Exploring mutations in a nanobody against a bacterial SHSP domain protein

The target is a bacterial SHSP domain-containing protein, with this sequence: MDDFDRRILEEFKELERQMGRMLRSSSLSRAIPMTSTSGWQPAVDVYETTEDIIVLMDTAGIEIKHLAITAENKRITVEGRRNLPKRGNVCCIHQLEIEMGYFKRTISFPVSVKFSEPAFSCQNGILEIRLPKENKSCSVP

The starting nanobody, numbered sequentially along the chain like the target: QVQLQESGGGLVQPGGSLRLSCAASGTIVSENYMGWYRQAPGKERELVASISPEGYLFYAESVEGRFTISRDNVKNTLYLQMNSLKPEDTAMYYCRDQNTNSWGQGTQVTVSS

The predicted pose of the binder on its target:
């Protein structure tokens, strides 16, 4: 890698950091201060069965070692970081849609859960968090 | 036979730190759901932190940001790093292998001025 290529890579890394911050608050309608949200938001579905609360989260490209899950009676918080694969000699960017970097997402439930024996699985980049309910009945919508 | 041996408890001042260890034999820490639980006098035993075989970390909110669960797969040992300790953290701490429902004998953590 010659010195010119090295300088270009370093400048691109700085631009990526600035654009990452901008994209988290970049839409004029979505220019959200960092203190109101902590990075981007992974997509989440929440299901309730008779036995469990099931949280599905799109965690594609997120390394397990960067995930932490925190729970209390009626909510769960998932925190982590998505890092992009390194790209070679990029000279310009045509489109950026994949969100990356730090995220923290809190999900609330209408029912209390037992978190003494949480169960986790990940299939095809979808994380499933299964939490048994304190009461074995479905909520009324 | 599964054996879990906790160590590292003790008396500390508020704001202090301790690191608990759980040496395991008869089970493989990296293949099971491993966890730290605690029980204060007169209270039910509660989950503090756990780590799944895949490495997902789970914490009770009461310890979030202060405690860190980890493991050393070579030493077959589970750890709990406890920082910014509060008097409310005073309890007997237990290591558990959830898959075999095996418990250690516990190690006492006392936080007082």
């Amino acid at each position: 890698m010659d010195d010119f290529d090295r300088r270009i890579l370093e400048e691109f890394k700085e631009l990526e950091r600035q654009m990452g911050r901008m994209l988290r608050s970049s839409s004029l309608s979505r220019a959200i201060p960092m203190t109101s949200t902590s990075g981007w938001q992974p997509a989440v579905d929440v299901y309730e069965t008779t036995e469990d609360i099931i949280v599905l989260m799109d965690t594609a490209g997120i390394e397990i070692k960067h995930l932490a899950i925190t729970a209390e009676n009626k909510r769960i918080t998932v925190e982590g970081r998505r890092n992009l694969p390194k790209r070679g000699n990029v000279c310009c960017i045509h489109q950026l849609e994949i969100e990356m970097g730090y995220f923290k997402r809190t999900i609330s439930f209408p029912v209390s859960v037992k978190f003494s024996e949480p169960a986790f699985s990940c299939q095809n980049g979808i994380l499933e968090i299964r939490l048994p309910k304190e009461n074995k009945s479905c909520s009324v919508p | 036979q599964v054996q879990l041996q906790e160590s590292g408890g003790g008396l500390v001042q508020p704001g202090g730190s301790l690191r608990l260890s759980c040496a395991a034999s008869g089970t493989i820490v990296s293949e099971n759901y491993m966890g730290w639980y605690r029980q204060a006098p007169g209270k039910e035993r509660e989950l503090v932190a756990s780590i799944s075989p895949e490495g997902y970390l789970f914490y009770a909110e009461s310890v979030e940001g202060r405690f860190t669960i980890s493991r050393d797969n070579v030493k077959n040992t589970l750890y709990l790093q406890m920082n910014s300790l509060k008097p409310e953290d005073t309890a007997m701490y237990y290591c558990r292998d959830q898959n075999t429902n095996s418990w250690g004998q516990g190690t006492q953590v006392t936080v007082s001025s």

Every structure and binding outcome here comes from computational prediction, and nothing has been measured.

What happens with Y56F? In the nanobody's CDR2, Y56 rests against a hydrophobic patch formed by target residues I64, L67, F120 and L127, and the mutation removes only its hydroxyl.

Result: Predicted affinity decreases relative to the starting design. F56 touches the same patch, but nanobody Y33 loses its packing against target F120. The hydroxyl may help position the surrounding side chains, although it has no evident hydrogen bond to the target.

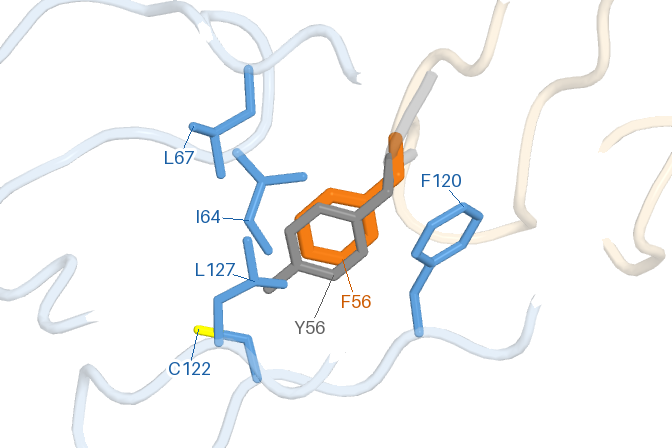
Y56F beside target I64, L67, F120 and L127, with the old side chain in gray, the new one in orange and target residues in blue. The close-ups each come from a single predicted structure, whose polar contacts are dashed; the text goes by what most predictions agree on, which may be fewer bonds.

How does Y59T fare? Nanobody Y59, also in CDR2, forms backbone-to-backbone hydrogen bonds with I69 and A71 on a target strand.

Result: The variant has lower predicted affinity. The backbone bonds survive, so the contacts do not explain the loss. Perhaps a large ring supports this part of the nanobody better than a small, branched threonine.

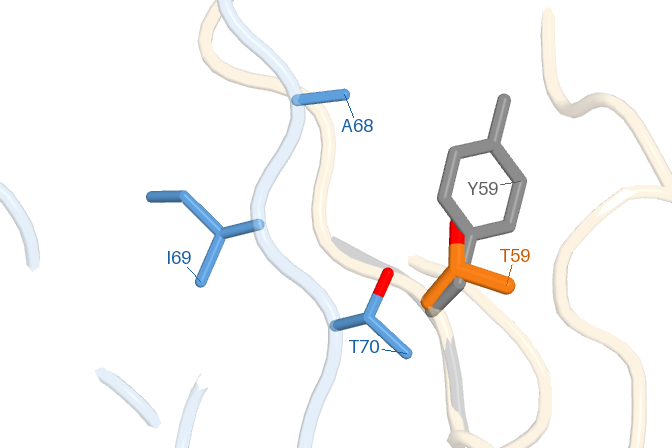
Y59T with target A68, I69 and T70.

What about Y56K, which replaces the nanobody's ring on target I64, L67, F120 and L127 with a flexible, positively charged chain?

Result: Predicted affinity drops sharply, and the complex can no longer be modelled with confidence. Burying a charge against these hydrophobic residues is probably costly, and lysine lacks the ring's broad packing surface.

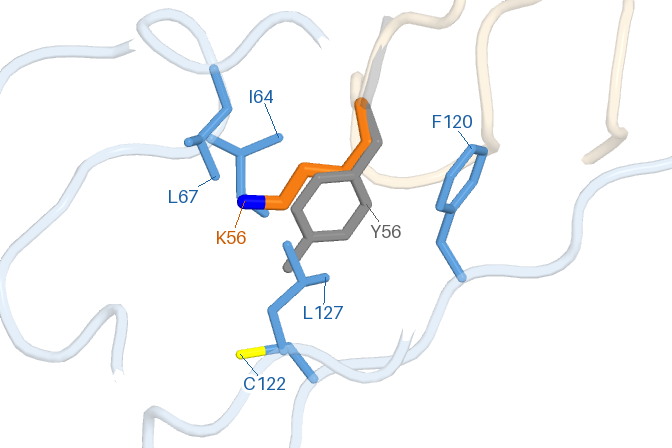
Y56K laid onto the earlier design's pose, with target I64, L67, F120 and L127.

What does F58W do? Nanobody F58 in CDR2 nestles among target I69, A71, F115, P118 and F120, and tryptophan is a larger aromatic.

Result: Predicted affinity decreases. W58 keeps those partners and also reaches target I76 and L131, while nanobody L57 picks up target A68. Despite the extra contacts, the bigger ring may crowd the pocket.

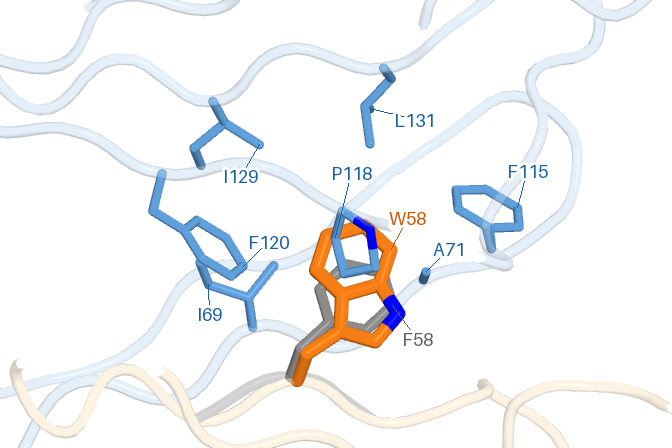
F58W among target I69, A71, F115, P118, F120 and L131.

How does the design respond to L57D? The backbone of nanobody L57 in CDR2 hydrogen-bonds to that of target I69, and the mutation adds a negative charge there.

Result: A large decrease in predicted affinity follows, with no reliable binding pose. Aspartate is poorly suited to strands, and it might also be repelled by the target's nearby backbone carbonyls.

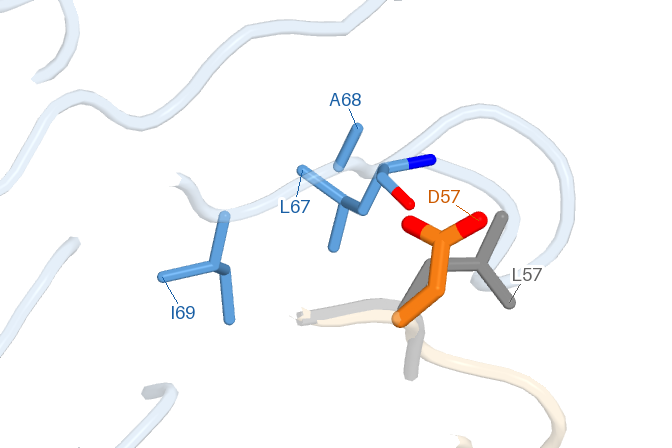
L57D laid onto the earlier design's pose, with target L67, A68 and I69.

What about Y59F, which keeps the ring but drops the hydroxyl where the nanobody's backbone pairs with target I69 and A71?

Result: Predicted affinity is about the same, and the starting design stays the best so far. The backbone bonds are intact. Taken with Y59T, this suggests that the ring matters more than its hydroxyl.

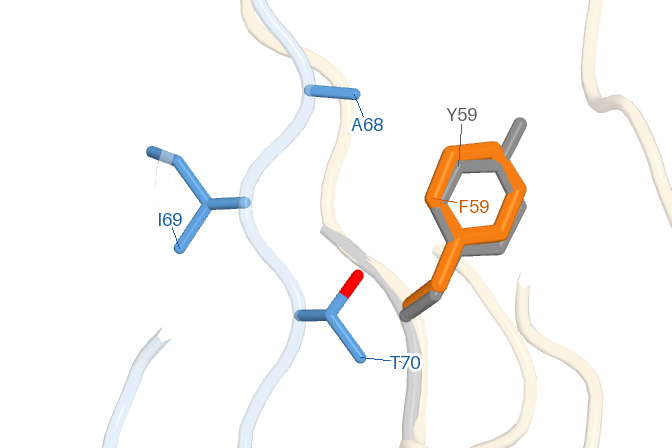
Y59F with target A68, I69 and T70.

What is the effect of Y33F? In CDR1, nanobody Y33 both packs against target F120 and hydrogen-bonds to its backbone.

Result: Predicted affinity goes down. F33 still leans on target F120, but without a hydroxyl it cannot make the hydrogen bond, which likely accounts for the decrease.

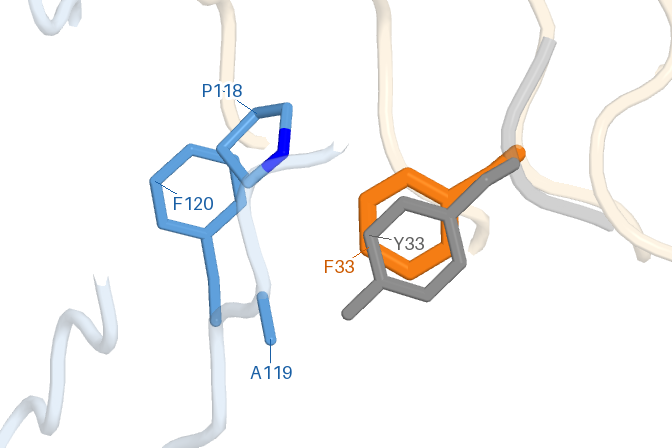
Y33F next to target P118, A119 and F120.

What happens with G55D, at a CDR2 glycine of the nanobody that only grazes target I64?

Result: This variant's predicted affinity decreases. D55 makes similarly slight contact, so the interface offers no clear explanation. The loop may need glycine's flexibility, or the charge may sit poorly beside a hydrophobic residue.

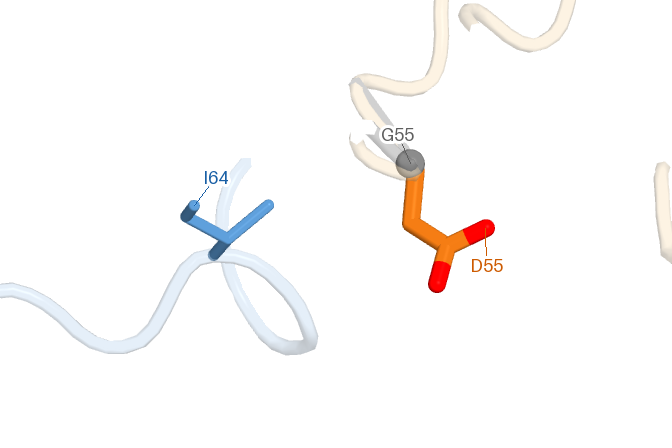
G55D near target I64.

How does F58L compare? It puts a smaller, nonaromatic side chain where the nanobody meets target I69, A71, F115, P118 and F120.

Result: Predicted affinity increases, and this becomes the best design so far, so F58L is carried forward. L58 touches the same residues except target F115, and nanobody L47 loses contact with target P118. With tryptophan disfavored and leucine favored, fit seems to matter more than bulk in this pocket.

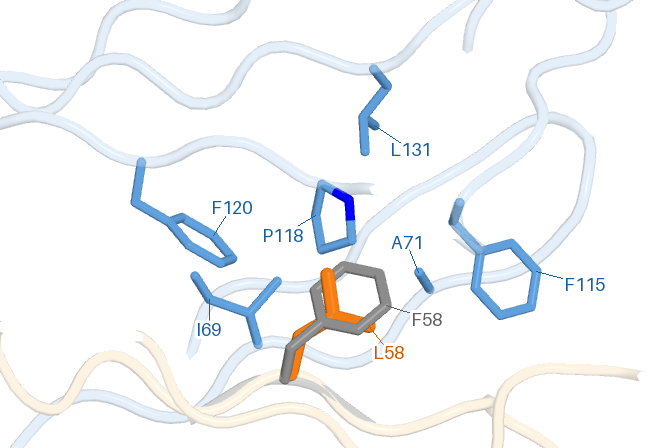
F58L among target I69, A71, F115, P118 and F120.

With L58 in place, what does L57F do? It adds an aromatic ring at the nanobody position whose backbone bonds to target I69.

Result: Predicted affinity falls far below that of the best design so far. The backbone bond remains and no new contact appears, leaving the size of the loss unexplained. A rigid ring may be awkward to accommodate here.

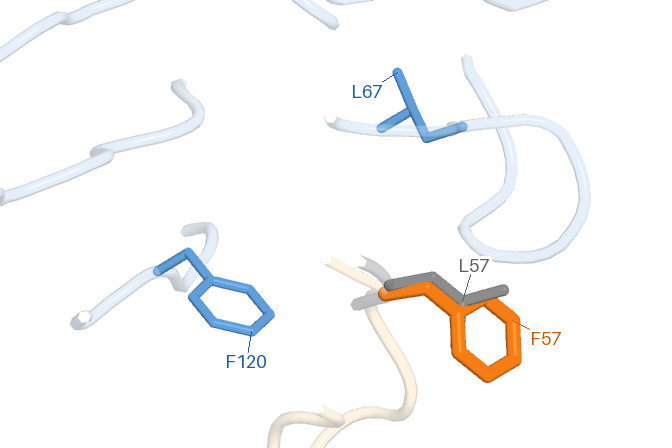
L57F with target L67 and F120.

How does Y56F behave alongside L58? Nanobody Y56 still covers target I64, L67, F120 and L127.

Result: There is a large decrease in predicted affinity. F56 retains these contacts and adds target C122, so lost packing is not an evident cause. Tyrosine is preferred in both backgrounds, though the role of its hydroxyl remains unclear.

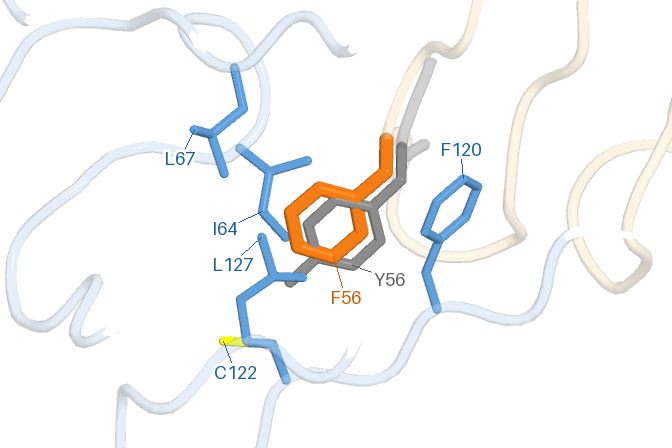
Y56F with target I64, L67, F120, C122 and L127.

What about Q98R? In CDR3, nanobody Q98 lies against the acidic target residue E117, and arginine is longer and positively charged.

Result: Predicted affinity rises, and Q98R joins F58L in the best design so far. R98 keeps the packing, forms a salt bridge with target E117 and hydrogen-bonds to the backbone of target P118. Elsewhere, nanobody S52 gains contact with target F120, while nanobody R96 stops packing on target E117. Arginine's charge and reach probably suit this loop.

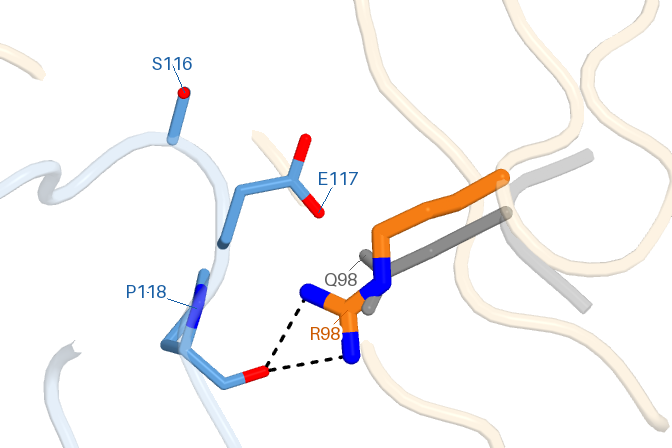
Q98R beside target S116, E117 and P118.

What happens with L57R, which puts a long, positive side chain on the nanobody residue that pairs with the backbone of target I69?

Result: The variant increases predicted affinity and becomes the best design so far, carrying F58L, Q98R and L57R. R57 keeps the pairing and adds hydrogen bonds to the backbones of target K65 and L67. Nanobody E64 also gains a salt bridge with target K104, though nanobody Y33 loses its packing on target F120. Arginine likely helps by donating side-chain hydrogen bonds to backbone carbonyls, which leucine, phenylalanine and aspartate cannot do.

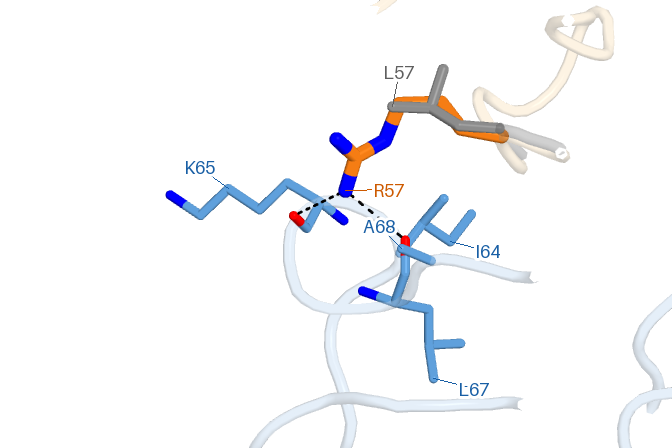
L57R with target I64, K65, L67 and A68.

How does S52A fare? Nanobody S52 in CDR2 now touches target F120, and alanine removes its hydroxyl.

Result: Predicted affinity decreases. A52 still touches target F120, and nanobody Y33 regains its packing there, so the contacts give no reason for the drop. The hydroxyl may help shape CDR2.

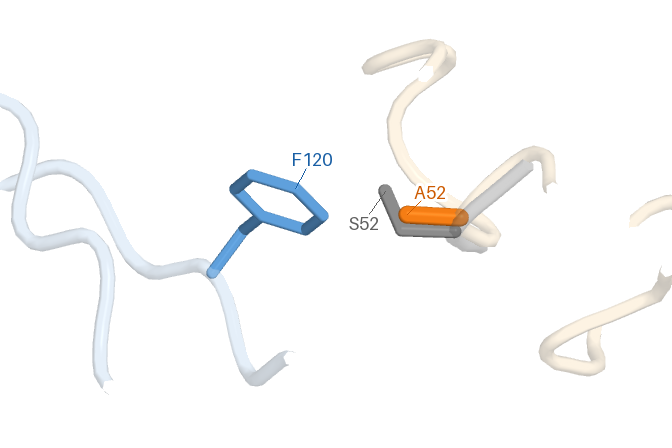
S52A beside target F120.

What does Y59F do in this background, where nanobody Y59 still pairs with the backbones of target I69 and A71?

Result: Predicted affinity is essentially unchanged, and the design keeps Y59. F59 makes the same backbone bonds, again suggesting that this hydroxyl is dispensable.

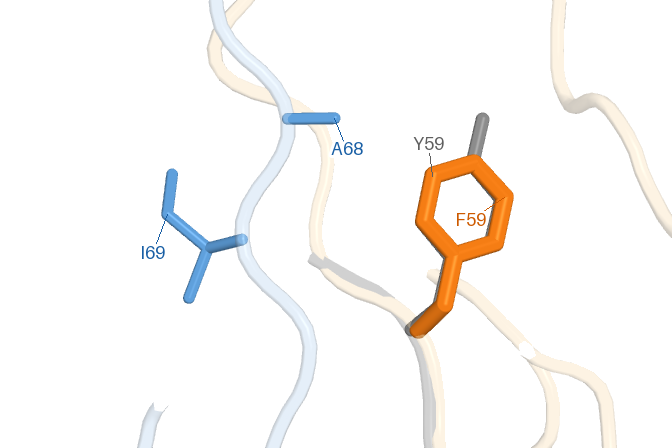
Y59F with target A68 and I69.

The best design overall combines L57R, F58L and Q98R. Its predicted affinity is far higher than that of the start, and its interface is modelled with confidence.

Its sequence is: QVQLQESGGGLVQPGGSLRLSCAASGTIVSENYMGWYRQAPGKERELVASISPEGYRLYAESVEGRFTISRDNVKNTLYLQMNSLKPEDTAMYYCRDRNTNSWGQGTQVTVSS

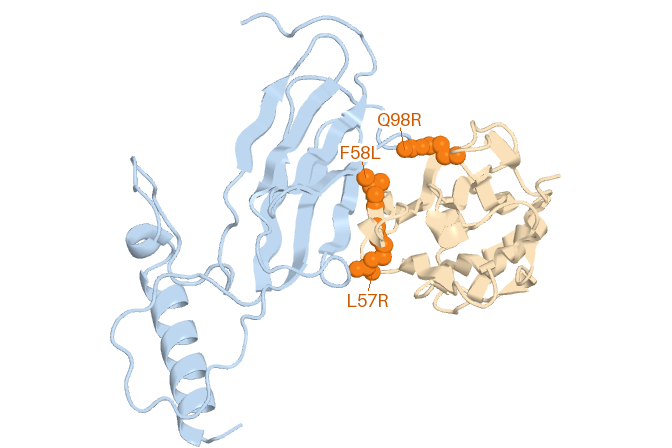
The final complex, with the target in pale blue, the nanobody in pale orange and the side chains that differ from the start as orange spheres.

For this target, the predictions favor a binder that pairs with the strand at target I69 and A71, here through the backbones of nanobody positions 57, 59 and 61, and covers the hydrophobic surface around target F120. On the nanobody, they favor tyrosine at 56 for the hydrophobic patch, leucine at 58 for the neighboring pocket, and tyrosine at 33 to hydrogen-bond to the backbone of target F120. Arginine is preferred at 57, where it reaches the backbones of target K65 and L67, and at 98, against target E117 and P118. Position 59 accepts either tyrosine or phenylalanine. Nanobody E61 and E64 form salt bridges with target R75 and K104, but neither position was varied.

The predictions argue most strongly against lysine or phenylalanine at nanobody position 56 and aspartate or phenylalanine at 57. They also disfavor tryptophan at 58, threonine at 59, aspartate in place of G55, and removing the hydroxyl from Y33 or S52.